Researcher: The target is a DUF4440 domain-containing protein from Actinomycetes: MPDSEREAELLDAERTLQAAQRAGDVAALDQLLVDQLIAIGPQGGKHTKREDLAAHRDRTSVIEELVEEELDLLVVGSTGVTFFLGRVAGVFDGGPFAARLRYTRTWIHDDAHGWRVLAAHISPV

The starting nanobody, numbered sequentially, is: EVQLVESGGGVVQPGRSLRLSCAASGFTFSDRNMHWVRQAPGKGLEWIGNISPWGSTVYNPSLKSLVTISRDDSTNTLYLQMNSLRAEDTAIYYCARAGSRRDEDGDIVFEYWGKGTLVTVSS

Predicted starting complex, target first:
Amino acid sequence: MPDSEREAELLDAERTLQAAQRAGDVAALDQLLVDQLIAIGPQGGKHTKREDLAAHRDRTSVIEELVEEELDLLVVGSTGVTFFLGRVAGVFDGGPFAARLRYTRTWIHDDAHGWRVLAAHISPV
Amino acid sequence: EVQLVESGGGVVQPGRSLRLSCAASGFTFSDRNMHWVRQAPGKGLEWIGNISPWGSTVYNPSLKSLVTISRDDSTNTLYLQMNSLRAEDTAIYYCARAGSRRDEDGDIVFEYWGKGTLVTVSS
């Protein structure tokens, strides 16, 4: 698959992930995350795929606004990286939140699943 | 057991500033959203604001210019900075955390509260 075609697919996957997060769509998130996922939150805490899905399923995390301000992509073979900057707002753990956040997501590609997130790191701005 | 202990209250003159603290124990403080709430004499509870694990704050619009919430995860301590205090800011100030329960409308209920710290703004 040409790098330009894989880059276009990665862009689509990233925005599909954003839509799934906005919708709280656990089934879509499950398909976009590998089982071995590690996500690092803005305070350095490690989170698993199970914990991420549970937060959406249990509505501990509800995203009401997600606005992409910047997005950059890098594709090298079957490895992709997305660099997101945006505003995120909603409800978390009993109260409203709003933040401007940077996400670095590492994606892996295979023919059976397409692009899926392997790792993520979230920083406040 | 979850414990929340407020401190820093007292008598303060109008126009002055005051910083309240909330010492937290019995849970992973760095993972939780934390809230400040106050109750003036003879009044209901008034939500002041919250701070997320990643430092994002949201405030009651009527108090936004007067307060700042911060946290120190290394000491499990929540802070409320209040500026330009007025007589109407006299209240018992509580820190609070949500539990797992929801009310009939699906809203999260604050299950964990401190005993509060009294702030009296008086000349």

Modeller: None of these binders has been made or tested; structures and binding effects alike are predictions.

Researcher: In the binder, R102 hydrogen-bonds to target R59's backbone, and F110 grazes target G94. Is predicted binding up, down or flat with R102E+F110I?

Modeller: Sharply down, with no reliable pose. Glutamate cannot donate that hydrogen bond, but either substitution could be responsible.

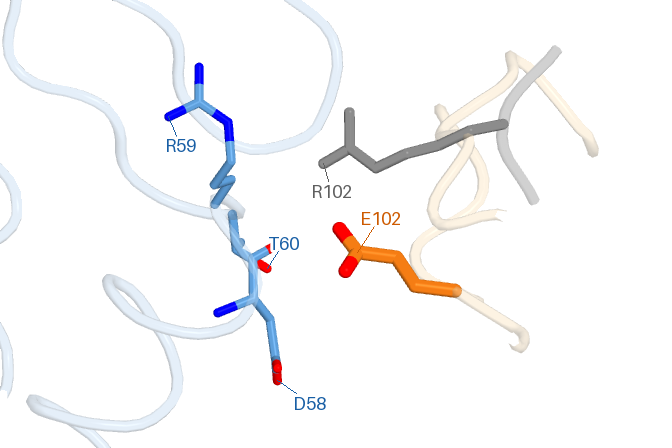
R102E overlaid on the parent's pose (old side chain gray, new orange), with target D58, R59 and T60 (blue). The close-ups each come from a single predicted structure, whose polar contacts are dashed; only those that persist from model to model count as bonds in the text.

Researcher: Should D31F+R32Y go into affinity maturation? Binder D31 brushes target F92 and D93, while binder R32 salt-bridges D93.

Modeller: No; predicted binding suffers badly, and no clear pose emerges. Removing the positive charge beside D93 is a plausible cause.

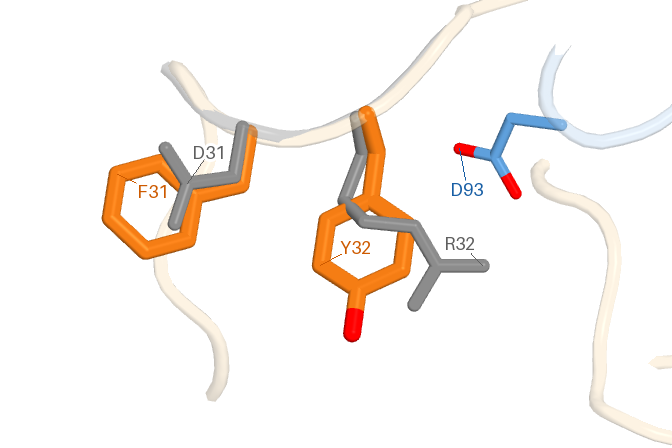
D31F+R32Y overlaid on the parent's pose, with target D93.

Researcher: Might R102L alone, replacing the hydrogen-bond donor to target R59, bind more poorly?

Modeller: Yes, much poorer binding is expected, without a settled pose. This parent appears to depend on that arginine.

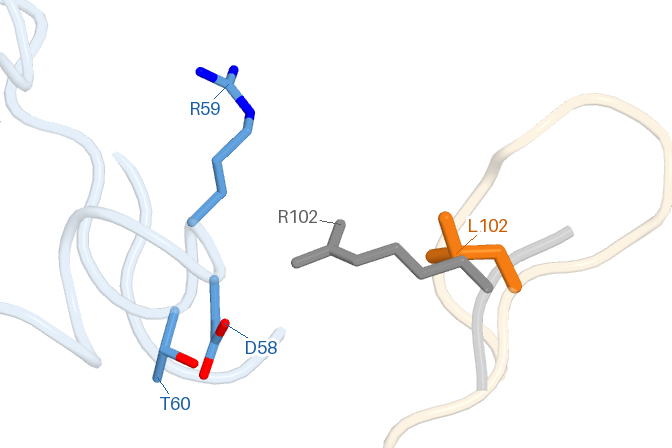
R102L overlaid on the parent's pose, with target D58, R59 and T60.

Researcher: Does S56V+R102L do anything to binding? The old side chains bond to the backbones of target A98 and R59, respectively.

Modeller: Yes, it greatly weakens predicted binding, leaving the placement uncertain. R102L alone does likewise, so valine's effect is unclear.

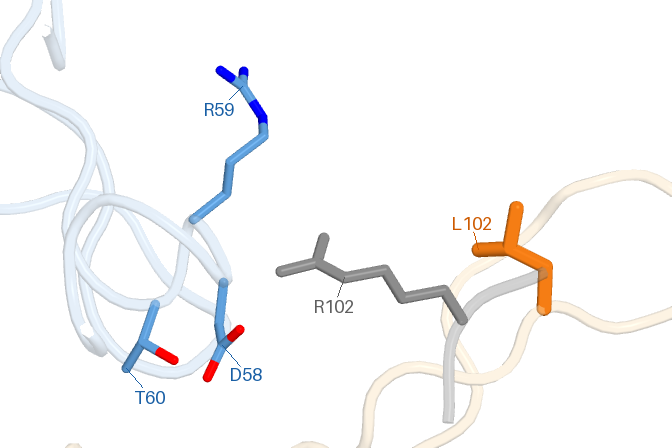
R102L overlaid on the parent's pose, beside target D58, R59 and T60.

Researcher: Is D31I+N33Y a gain or a loss? Binder D31 skims target F92 and D93, and binder N33 hydrogen-bonds to both their backbones.

Modeller: A large predicted loss, with no dependable pose. Tyrosine probably cannot reproduce asparagine's close backbone bonds, though D31I may contribute.

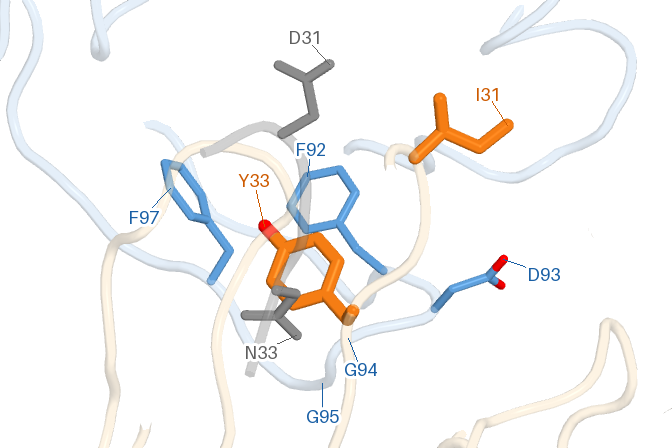
D31I+N33Y with target F92, D93 and G94.

Researcher: Binder G99, in CDR3, has no consistent target contact. Does G99R lose or gain affinity?

Modeller: It gains predicted affinity and becomes the parent. The arginine only grazes target D93 and G94, but binder S100 now meets target T60 and bonds to D93, while binder N50 rests against target P96.

The binder loses R102's bond to R59, N33's bond to the D93 backbone and I108's packing against G94. Replacing flexible glycine may reshape CDR3.

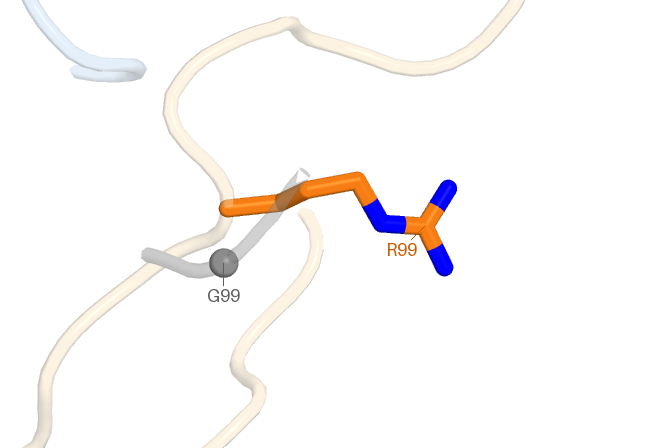
Close-up of G99R.

Researcher: Binder R102 now lies against target V91 and G94, and binder D107 has no lasting contact. Up, down or flat for R102L+D107K?

Modeller: Far down in the predictions, with no trustworthy pose. The parent already lacks the R59 bond, so the contacts offer no clear explanation.

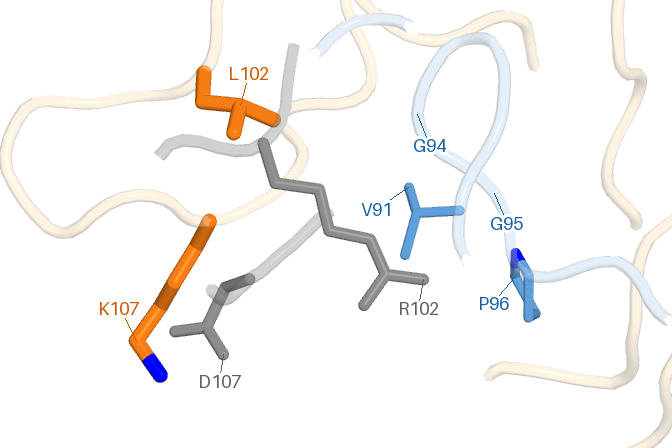
R102L+D107K overlaid on the parent's pose, with target V91 and G94.

Researcher: Should H35N+R99H go forward? Binder H35 lightly touches target G94 and G95, as binder R99 does target D93 and G94.

Modeller: No; it is predicted to undermine binding severely, and the pose is unresolved. One or both residues may support the binder's loop shape.

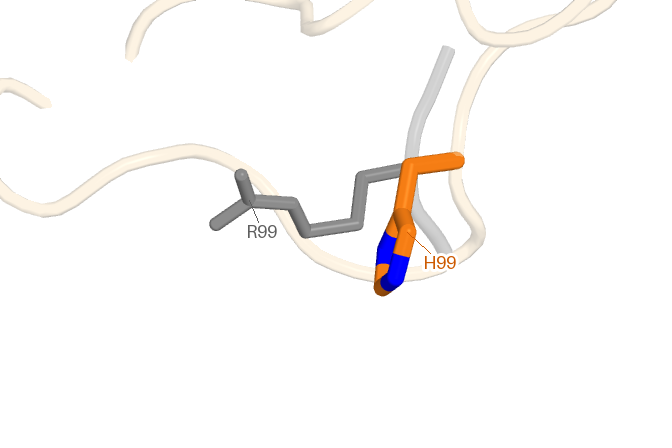
Close-up of R99H.

Researcher: Might D31N+R102L bind more poorly? Binder D31 brushes target F92 and D93, and binder R102 rests on target V91 and G94.

Modeller: No; it is expected to bind better and becomes the parent. N31 grazes D93, and L102 keeps the V91 contact. Binder H35 bonds to G94's backbone, binder A98 packs against G94, and binder R101 salt-bridges target D58, although binder S100 leaves target T60.

Every earlier R102L variant fares badly, so leucine's effect seems to depend on the surrounding sequence.

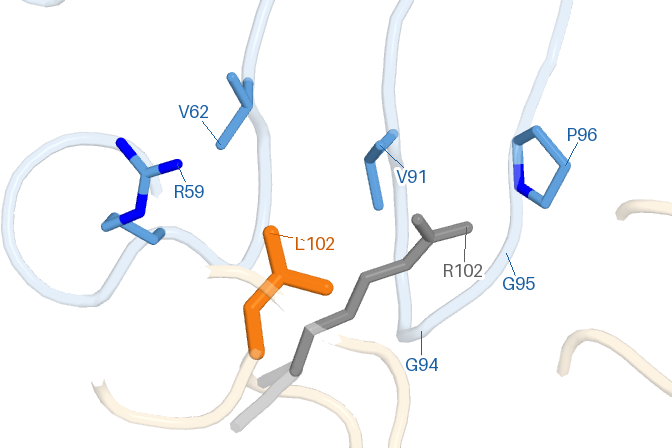
R102L with target R59, V91 and G94.

Researcher: Does N33S+R99K affect binding? Binder N33 bonds to target F92 and D93, while binder R99 skims target D93 and G94.

Modeller: Yes, it weakens predicted binding. Both replacements keep those contacts, which leaves the decline unexplained.

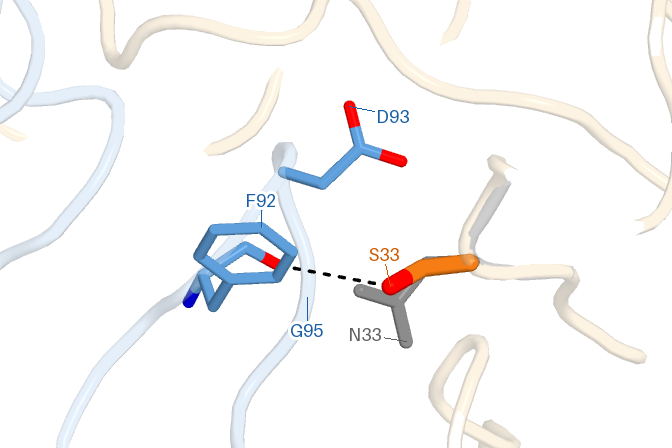
N33S with target F92, D93 and G95.

Researcher: Binder W54 nestles against target P42, F92, F97 and P124, and binder S56 bonds to target A98's backbone. Is W54G+S56K a gain or a loss?

Modeller: A heavy predicted loss, without a convincing pose. Glycine probably leaves that hydrophobic patch uncovered, and lysine may add to the damage.

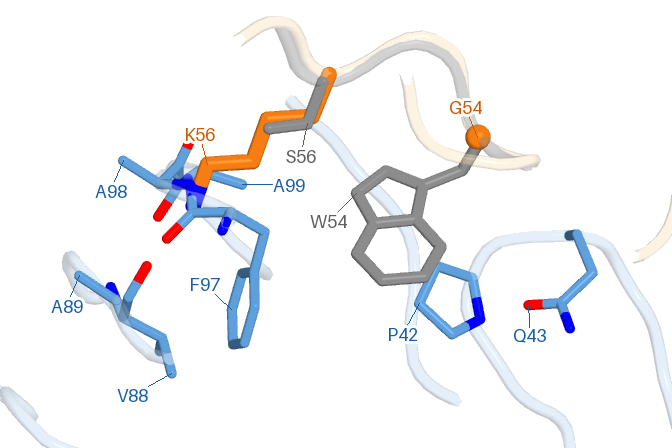
W54G+S56K overlaid on the parent's pose, with target P42, F97 and A98.

Researcher: Neither S52 nor D107 of the binder contacts the target steadily. Does S52V+D107K lose or gain affinity?

Modeller: It gains predicted affinity, and both substitutions carry forward. V52 packs against target F92, K107 makes no stable contact, and binder L102 reaches target G94. The binder loses H35's bond to G94, S56's bond to target A98 and R101's packing against target D58.

Valine plausibly suits the aromatic surface, though its contribution is not isolated.

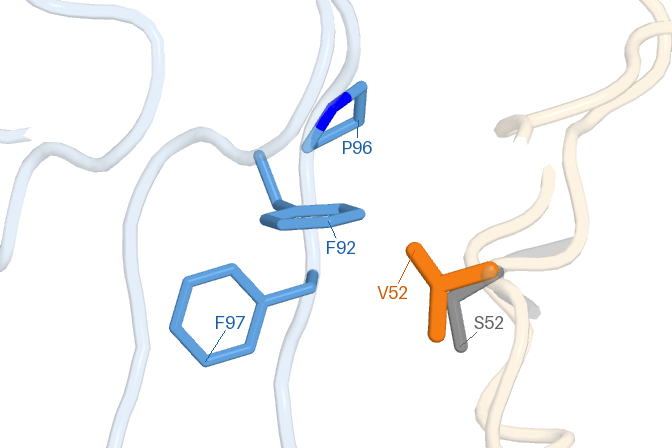
S52V with target F92, P96 and F97.

Researcher: Up, down or flat for N33R+V52F? Binder N33 bonds to target F92 and D93, and binder V52 leans on F92.

Modeller: Predicted binding is far down, with no reliable placement. Two larger side chains may crowd this target loop.

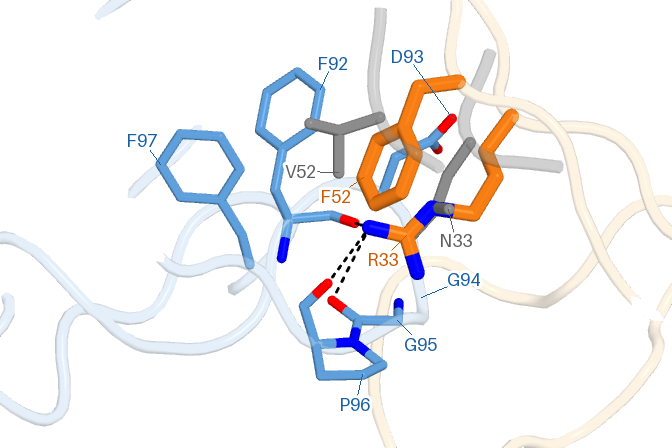
N33R+V52F with target F92, D93 and F97.

Researcher: Should R32K+I108L go into maturation? Binder R32 salt-bridges target D93, and binder I108 grazes target G94 and P96.

Modeller: No; modelled binding falls. K32 keeps the bridge, L108 brushes target G94 and G95, and binder S56 regains its bond to target A98. These contacts do not account for the drop.

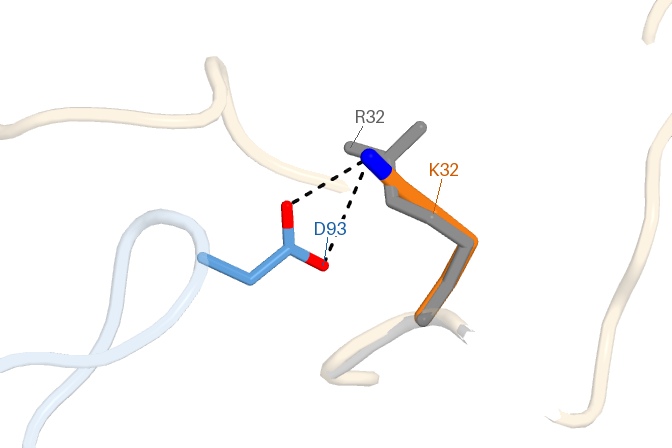
R32K with target D93.

Researcher: Might W54L+L102R bind more poorly? Binder W54 covers target P42, F92, F97 and P124, while binder L102 meets target V91 and G94.

Modeller: Yes, far poorer binding is expected. R102 keeps both contacts and binder S56 bonds to target A98 again, but L54 reaches only target P42 and Q43. Lost aromatic packing is the likelier cause.

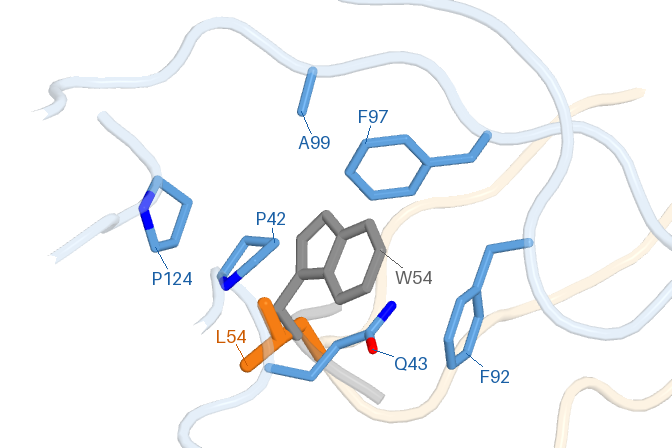
W54L with target P42, Q43, F92 and F97.

Researcher: Does W54F+S100H change binding? Binder W54 covers that same patch; binder S100 touches target T60 and shares a backbone-to-backbone bond with target G94.

Modeller: Not really; predicted binding is similar, and the parent stays. F54 packs against target P42 and A99. H100 keeps serine's contacts and adds a bond to target D93, and binder S56 regains target A98. These gains may offset the smaller ring.

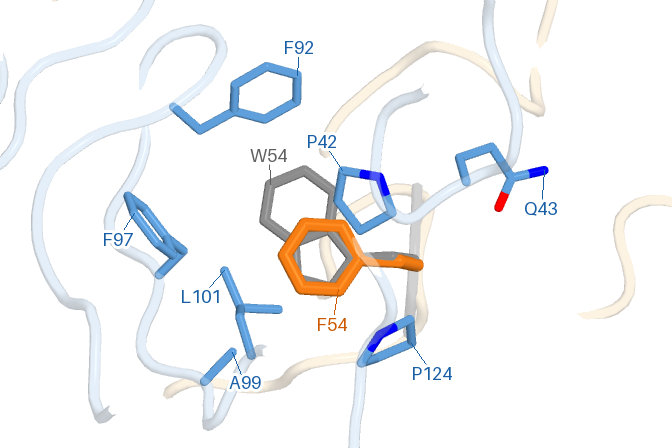
W54F with target P42, F92, F97 and A99.

Researcher: Binder N50 packs against target P96 and hydrogen-bonds to its backbone. Is N50G a gain or a loss?

Modeller: A large predicted loss. Glycine holds no contact. Binder V52 shifts from target F92 to F97, binder P53 loses F92, and binder W54 loses F97. New packing of binder S100 against target D93 and binder R101 against target D58 does not compensate. N50 appears to anchor CDR2.

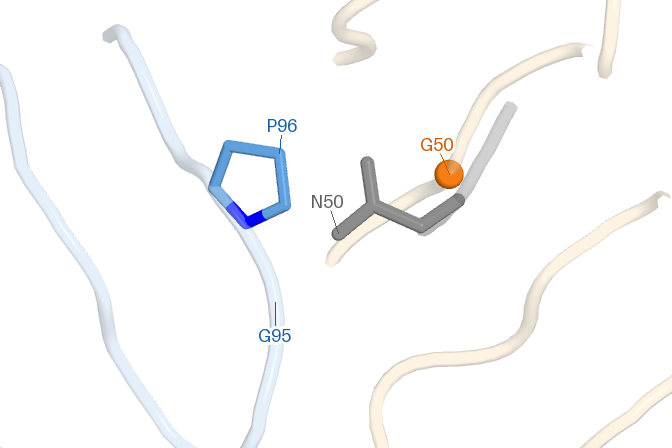
N50G with target G95 and P96.

Researcher: Which design is best overall?

Modeller: The one carrying D31N+S52V+G99R+R102L+D107K, predicted to bind far better than the start: EVQLVESGGGVVQPGRSLRLSCAASGFTFSNRNMHWVRQAPGKGLEWIGNIVPWGSTVYNPSLKSLVTISRDDSTNTLYLQMNSLRAEDTAIYYCARARSRLDEDGKIVFEYWGKGTLVTVSS

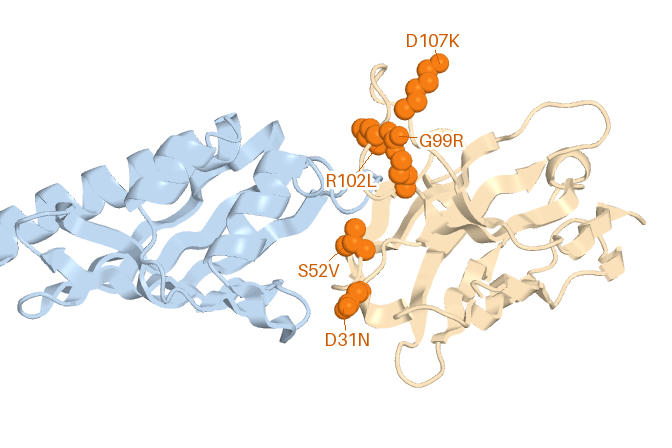
The final complex, target pale blue and binder pale orange, with side chains differing from the start as orange spheres.

Researcher: What does this target want from a binder?

Modeller: The predictions favor gripping its V91 to F97 loop with both hydrogen bonds and hydrophobic packing. On the binder, that means asparagines at 33 and 50 for the loop's backbone, and arginine at 32 opposite target D93. Binder W47, V52, P53 and V58 supply nonpolar surface for target F92, P96 and F97, alongside an aromatic at 54.

In CDR3, they favor arginine at 99, a backbone bond from 100 to target G94, and leucine at 102 only in a suitable background, here with N31 and R99.

They argue against glycine at 50 and, less certainly because the substitutions come in pairs, against bulky residues at 33 and 52, losing the ring at 54, or replacing R32 or R99, even with lysine.